How do you hold on to a site that offers exposed backbone, greasy side chains and a charged rim all at once? The backbone needs hydrogen-bond partners, the hydrocarbon needs cover, and the charges need water or an opposite charge. That is the problem posed by our target, a PRD domain-containing protein from Clostridium innocuum.

Here is the target: MDTQVSHDALLSILTKHVQESDKGKGVLIITDCKDIKRLEEELQTLSNCHVRIVPDLDLPLLLTLLKRASSIGATFETILQKDAENSIAETEAKDSDSYAMQLIQQMDETILSDSLVFLNPRKSSQILYKTLNAIIKQLQLPYSDNLLIKFIFHCSFTLERCIKNEPLSFPKMKAFINRNNYVYNIIERNFHEVREVFDCTIPPSEFSFITEIFLPLTKE

And here is our starting minibinder, 68 residues long: QEIPEGSFDLKGKLTIVLPVDDSDDEDEEYNVVILFKGEKGEYIIKLNIKKKKLVLKVPPTVKFLQSQ

Computed backbone of the complex, before any changes:
């Protein structure tokens, strides 16, 4: 499996999306691939757009930046302004299931409600959160807001594609599954409730993409 | 174990492209692009969010005084 993307290929991809997204006031790029920060100046040059890269991703940060970036008078300065009190509250709140469910509710109401066609995000996110907890327990992984975002976003659209019978294909899938059999099987087995509730078939190609979410967290 | 210069390992990584949109048109869609590694080196989710739904509700917080 080739997970590496060349510098020029990644620049080309990001430049395209920056140009398509820009409304004349600039574009934020938020990523948990910290190395992407190195591309900031090149992206500004190639796209002819103002670009800022935030090399950190968690759900509270994403929700804050979404709100600020869509506000009247938004600039990079106002969007990226630090707030020391938010850091203290954020640390305490992240330690509870009640906090995670509140973040999921905000994500459902603000991001997913208009983006999902077939799913009720309130229902699907609850079942997916339960599924995530079972998977990380069996893989002996800690919970994180970053993992929550990735899993809920990815799997919500996995389900939309599967309900539409439009699953993605996965290049070199057989080799990938053989190489990652342990993680793949834990994930696949834990989706039994999801498949039952939504009455859908999820093919091995889609479970392979879901598996990729967890692989960086499992140290082999 | 040398990684080629200028290569990026995007396995399991998320990249979000978020436009700055200072318009006061709350009925306008706010378009967000999410990139995952996988398909074509660019697994993409496109979100169309109504700006009026971008309301951050911060729950009441108890200030936590450590080291005071």
């Amino acid at each position: 499996m080739d997970t590496q993307v060349s510098h020029d290929a990644l620049l080309s991809i990001l430049t395209k999306h920056v140009q398509e997204s820009d409304k004349g006031k600039g574009v934020l790029i938020i990523t948990d691939c910290k190395d992407i920060k190195r591309l900031e100046e090149e992206l500004q040059t190639l796209s002819n757009c103002h670009v800022r890269i935030v090399p950190d991703l968690d759900l509270p940060l994403l929700l804050t930046l979404l709100k600020r970036a869509s506000s009247i008078g938004a600039t990079f300065e106002t969007i990226l302004q630090k707030d020391a009190e938010n850091s203290i509250a954020e640390t305490e709140a992240k330690d509870s299931d009640s906090y995670a469910m509140q973040l999921i509710q905000q994500m459902d109401e603000t991001i997913l409600s208009d983006s999902l066609v077939f799913l009720n995000p309130r229902k699907s996110s609850q079942i997916l959160y339960k599924t995530l907890n079972a998977i990380i327990k069996q893989l002996q992984l800690p919970y994180s807001d970053n993992l929550l975002i990735k899993f809920i976003f990815h799997c919500s659209f996995t389900l939309e594609r599967c309900i539409k019978n439009e699953p993605l294909s996965f290049p070199k899938m057989k080799a990938f599954i053989n190489r990652n059999n342990y993680v793949y099987n834990i994930i696949e087995r834990n989706f039994h409730e999801v498949r039952e509730v939504f009455d859908c078939t999820i093919p091995p190609s889609e479970f392979s993409f879901i598996t990729e979410i967890f692989l960086p967290l499992t140290k082999e | 174990q040398e990684i080629p210069e200028g290569s990026f390992d995007l396995k399991g990584k998320l990249t979000i492209v978020l436009p700055v949109d200072d318009s006061d048109d709350e009925d306008e869609e706010y378009n967000v692009v999410i990139l995952f590694k996988g398909e074509k080196g660019e697994y993409i989710i496109k979100l169309n969010i109504k700006k009026k739904k971008l309301v951050l509700k911060v729950p009441p917080t108890v200030k936590f005084l450590q080291s005071q």

The binder's first strand pairs with the target strand around Leu28 and Ile30, while the loop before it lies along the target's N-terminus. Every edit is made in the binder. All the structures are model-generated, and the effects on binding are predicted from them, with nothing measured.

## Trial 1: The end of the first strand

The model says P19Q with S23E greatly weakens the interface. Binder Pro19 starts against target Ser21, while binder Ser23 only grazes the surface. The variant cannot be placed reliably, so we have no new contacts to explain the loss. We keep the starting design.

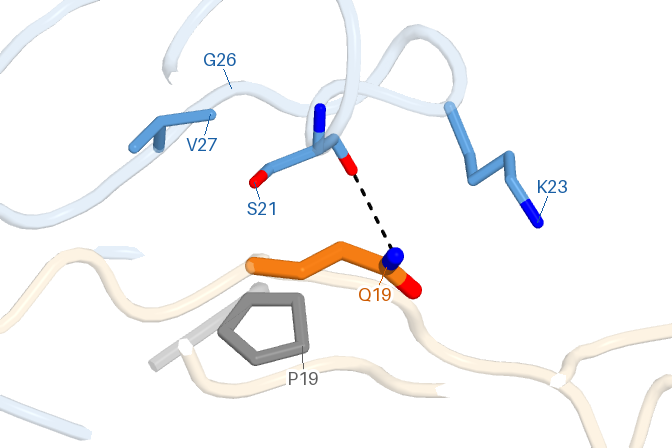
P19Q near target Ser21, Lys23 and Val27, with the old side chain gray, the new one orange and target residues blue. Only one of the repeated predictions is pictured each time, with dashes for its possible hydrogen bonds; the text counts only contacts that most of the models share.

## Trial 2: The opening loop

Predicted affinity after F8M, D9E and L10F is sharply reduced. Binder Phe8 nestles among target residues including Leu10, Ile36 and Leu39, whereas methionine finds no lasting contact. The pose shifts, binder Glu9 lacks the old hydrogen bond to target Thr3, and binder Phe10 lands over by target Lys150 and Ile213. Losing an aromatic anchor is a plausible cause, though the edits are not separated.

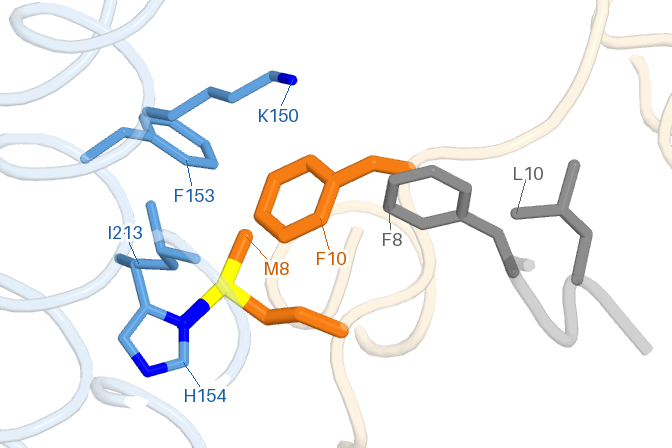
F8M and L10F, with the old binder laid onto the new pose, near target Lys150, Phe153 and Ile213.

## Trial 3: A glycine and two lysines

With G6V, K11M and K50R, computed binding comes out far weaker than for the running best. Binder Gly6 has a backbone hydrogen bond to target His7, and binder Lys11 rests on target Thr3, Leu215 and Pro216. Valine might restrict the loop's shape, but without a dependable pose that is a guess.

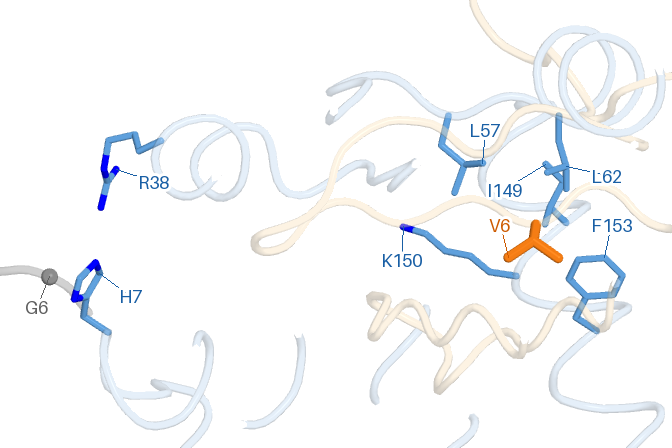
G6V, with the variant laid onto the earlier pose and target residues including His7 and Arg38.

## Trial 4: Positions 9 and 18

The D9E and L18M substitutions reduce predicted affinity. Binder Met18 preserves the strand pairing with target Leu28 but gives up target Leu65. In the binder's loop, Glu9 again lets go of target Thr3, and Gly6 and Phe8 lose backbone hydrogen bonds as the pose shifts. Either edit could be responsible.

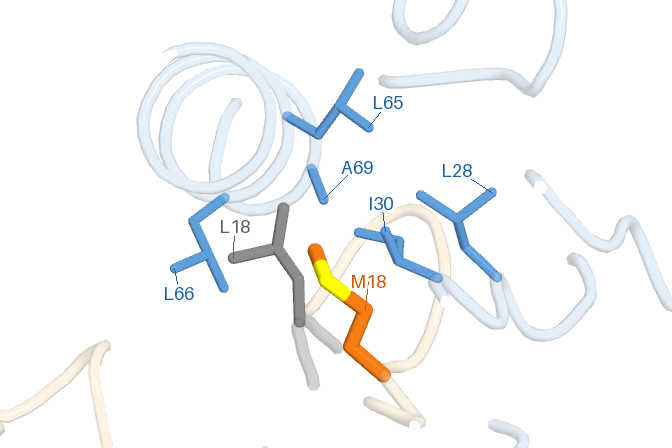
L18M among target Leu28, Leu65, Leu66 and Ala69.

## Trial 5: Positions 19, 20 and 47

According to the model, P19I, V20L and L47Q weaken the interface. Binder Ile19 adds contact with target Asp22 and Val27, but binder Leu20 loses target Ala74. On the binder's third strand, glutamine abandons the contact leucine makes with target Phe157. Lost hydrophobic cover may outweigh what is gained.

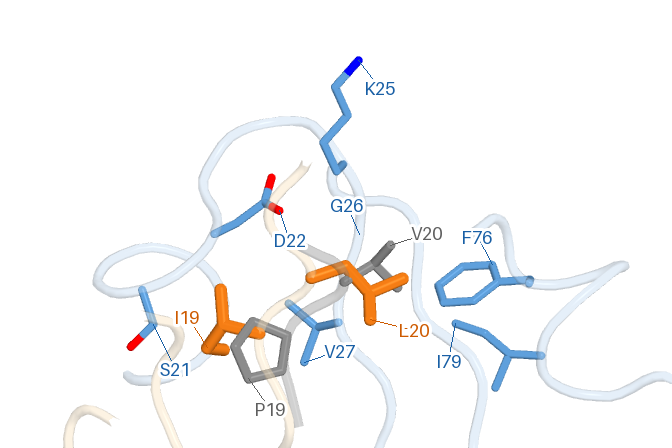
V20L and P19I beside target Ser21, Val27, Phe76 and Ile79.

## Trial 6: Two strands

Expected affinity after V17A, P19G and F36Y is much lower. Binder Val17 and Pro19 lean on a target helix at His17 and Ser21, while binder Phe36 is peripheral. No trustworthy pose emerges for the variant. Alanine and glycine offer less surface and more flexibility, which could loosen the pairing strand.

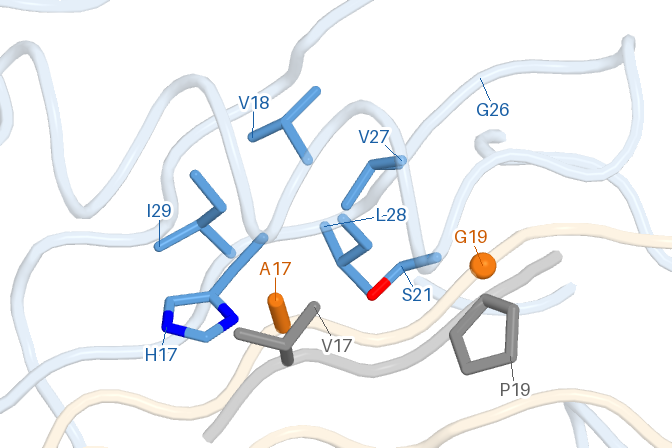
V17A and P19G near target His17, Val18 and Ser21.

## Trial 7: A proline and two glutamates

With P19I, E39D and E42D, modelled binding is far weaker than for the running best. Beforehand, binder Glu42 touches target Ile13 and binder Glu39 has no regular partner. Afterwards the pose is uncertain. P19I does yield a pose in trial 5, so its companions seem to matter. We are still on the starting design.

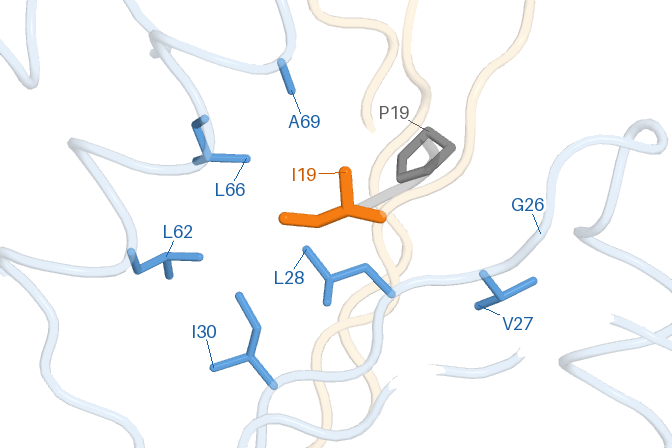
P19I with target residues including Gly26, Val27 and Leu28.

## Trial 8: Strand and helix

The G38N and L56K substitutions enhance predicted affinity. The edited residues hardly explain why: Asn38 only brushes the target, and Lys56 largely gives up leucine's contact with target Lys67. Elsewhere, binder Lys11 and Gly12 engage target Glu212, and binder Ile16 reaches target Leu57, so the benefit may be indirect. We carry both edits forward.

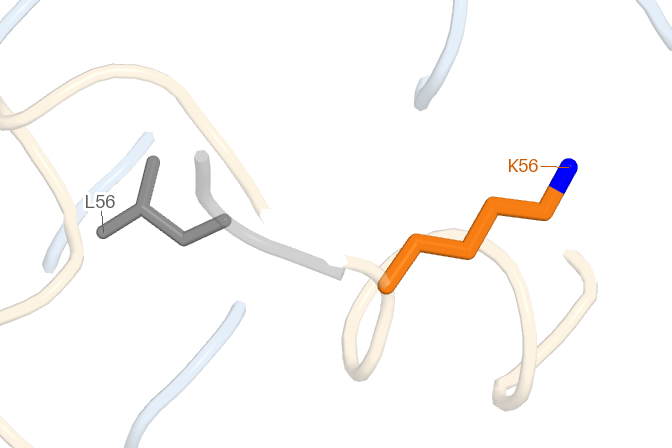
L56K, with the old binder laid onto the new pose and no target residue near enough to draw.

## Trial 9: Positions 20, 21 and 64

The model says V20Q, D21S and F64Y severely weaken the interface. Binder Val20 sits against target Ala74, Phe76 and Ile79. Glutamine adds hydrogen bonds to the target backbone but loses Ala74 and Ile79, and the binder adopts a different pose. Serine also forfeits binder Asp21's salt bridge to target Lys23. The new hydrogen bonds apparently cannot repay those losses.

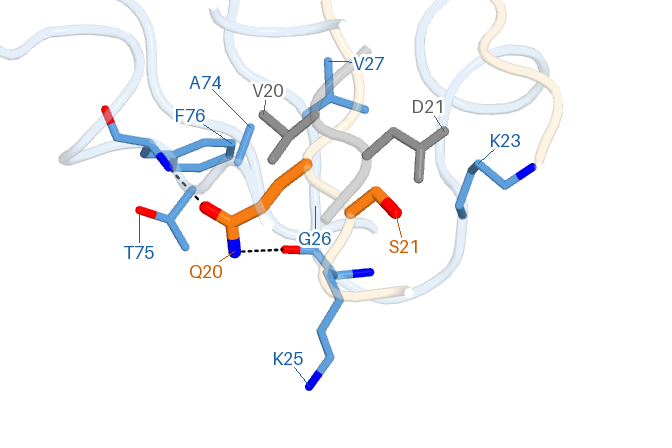
V20Q and D21S beside target Lys23, Lys25, Ala74 and Phe76.

## Trial 10: Loop, strand and helix

Computed affinity after E28K, L47Y and P60Q falls steeply. Reversing binder Glu28's charge removes its salt bridge to target Lys23, and the new lysine turns to the target backbone around Ser70. Binder Tyr47 keeps target Phe157 but loses target Ile111, while position 60 stays out of contact. Both charge and packing may contribute.

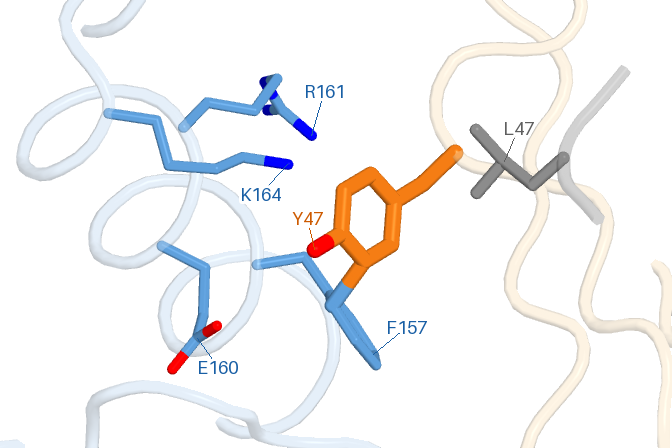
L47Y, with the old binder laid onto the new pose, near target Phe157, Glu160 and Arg161.

## Trial 11: Three loop positions

With L10Q, D21N and K40H, predicted binding comes out weaker than for the running best. Binder Gln10 retains target Val5 and Cys33, and binder His40 gains target Phe170. Binder Asn21 keeps its backbone hydrogen bond but, being neutral, cannot form the salt bridge to target Lys23. That, or a polar amide against greasy neighbours at position 10, could be the cost.

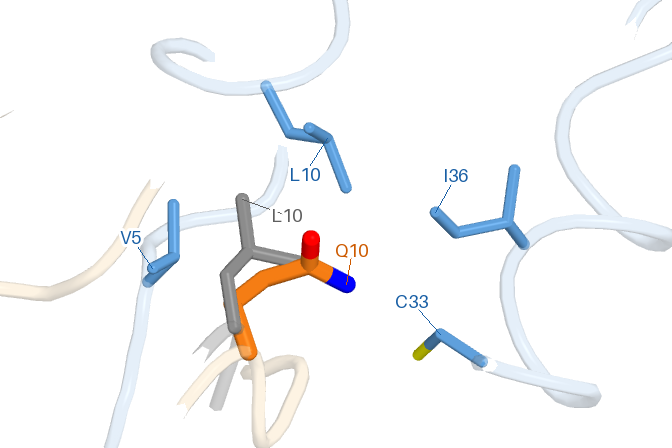
L10Q among target Val5, Leu10, Cys33 and Ile36.

## Trial 12: Two leucines and a tyrosine

The L14I, L18I and Y43K substitutions greatly reduce modelled affinity. Both isoleucines preserve the strand's hydrogen bonds, but binder Ile14 loses target Lys150, and binder Ile18 loses target Leu65 and Ala69. Branching closer to the backbone may spoil the fit. Replacing binder Tyr43 also removes a hydrogen bond to target His154 and contact with target Leu168, so the cause stays open.

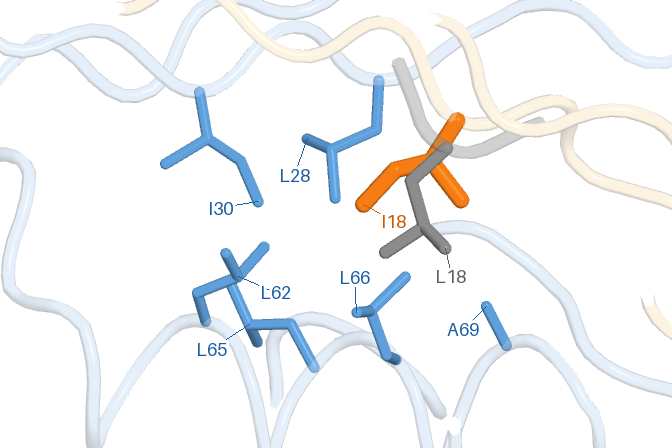
L18I among target Leu28, Ile30, Leu65 and Leu66.

## Trial 13: Positions 7, 15 and 59

The model says S7G, T15I and P59L strengthen the interface. Binder Gly7 exchanges serine's hydrogen bond to target Gln4 for one from its backbone to target Arg38. Binder Ile15 trades a hydrogen bond to target Thr31 for hydrophobic contact with target Ile36. Binder Leu59 meets target Leu62 and Ile111, where proline touches target Gln106.

Isoleucine suits a strand, and leucine generally suits a helix better than proline, so backbone preference and packing may be cooperating. The pose shifts too, and we cannot credit one edit. All three join the running best.

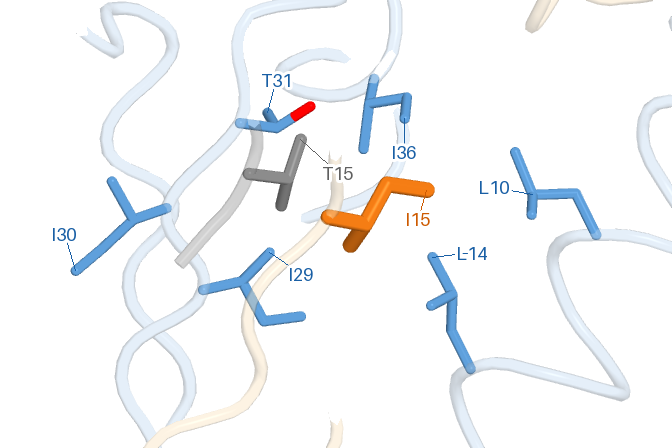
T15I near target Leu14, Ile29, Thr31 and Ile36.

## Trial 14: Positions 9 and 54

Predicted affinity after D9M and L54F is essentially unchanged. Binder Phe54 covers target Ala69 and Ser70 just as leucine does. Binder Met9 drops the hydrogen bond to target Thr3, which suggests that bond is dispensable here, though new ones elsewhere may compensate. Neither edit is kept.

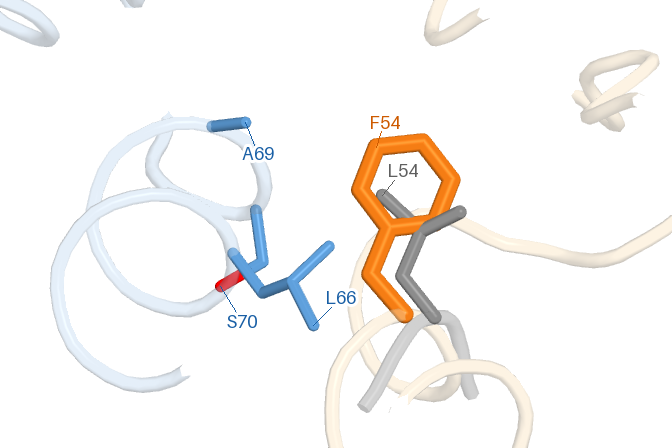
L54F beside target Leu66, Ala69 and Ser70.

## Trial 15: Positions 3, 18 and 28

With I3V, L18Q and E28Y, computed binding is far weaker than for the running best. Binder Ile3 has no regular partner, but binder Leu18 lies against target Leu28 and Leu66, and binder Glu28 pairs with target Lys23. Lacking a reliable new pose, we can only infer that an amide among leucines and a missing charge are costly. These edits are dropped.

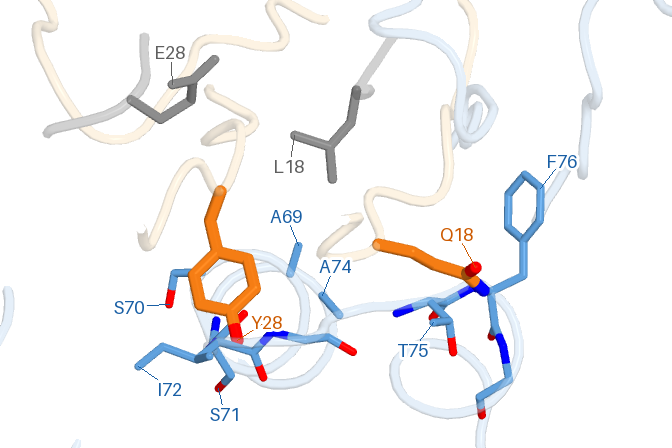
L18Q and E28Y, with the variant laid onto the earlier pose and target residues Ala69 through Glu77.

## What this target wants

The overall best is the design from trial 13. It carries S7G, T15I, G38N, L56K and P59L, has a confidently modelled interface, and is predicted to bind far better than the start.

Here is its sequence: QEIPEGGFDLKGKLIIVLPVDDSDDEDEEYNVVILFKNEKGEYIIKLNIKKKKLVKKVLPTVKFLQSQ

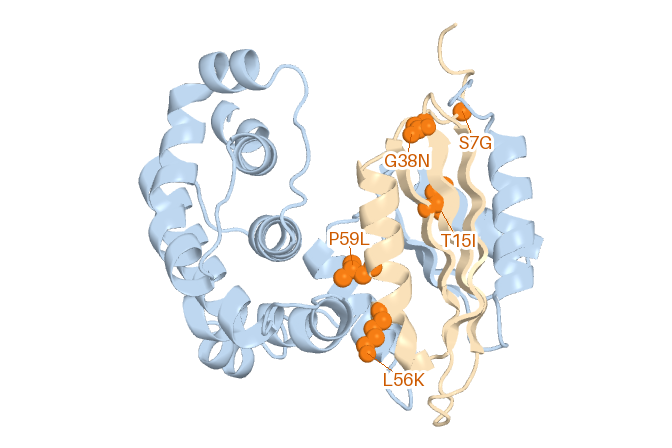
The whole final complex, with the target pale blue, the binder pale orange and side chains that differ from the start as orange spheres.

The predictions favor a binder that pairs its backbone with the target through positions 14, 16, 18 and 20, and surrounds that pairing with hydrophobic side chains. Leu18 and Val20 supply such cover, along with Ile15, the ring of Phe8 and, from the helix, Leu59. Glycines at 6 and 7 accompany backbone hydrogen bonds to target Arg38.

At the rim, they favor complementary charge: binder Glu28 with target Lys23, binder Asp22 with target Lys25 and, in the final pose, binder Lys56 with target Asp114.

Because the edits always come in groups, the warnings are provisional. Every variant that replaces binder Leu18, Pro19, Val20, Asp21 or Glu28 fares worse, even with conservative swaps. So the predictions favor keeping those residues and Phe8, and avoiding polar side chains on the greasy patches or the loss of negative charge beside target Lys23.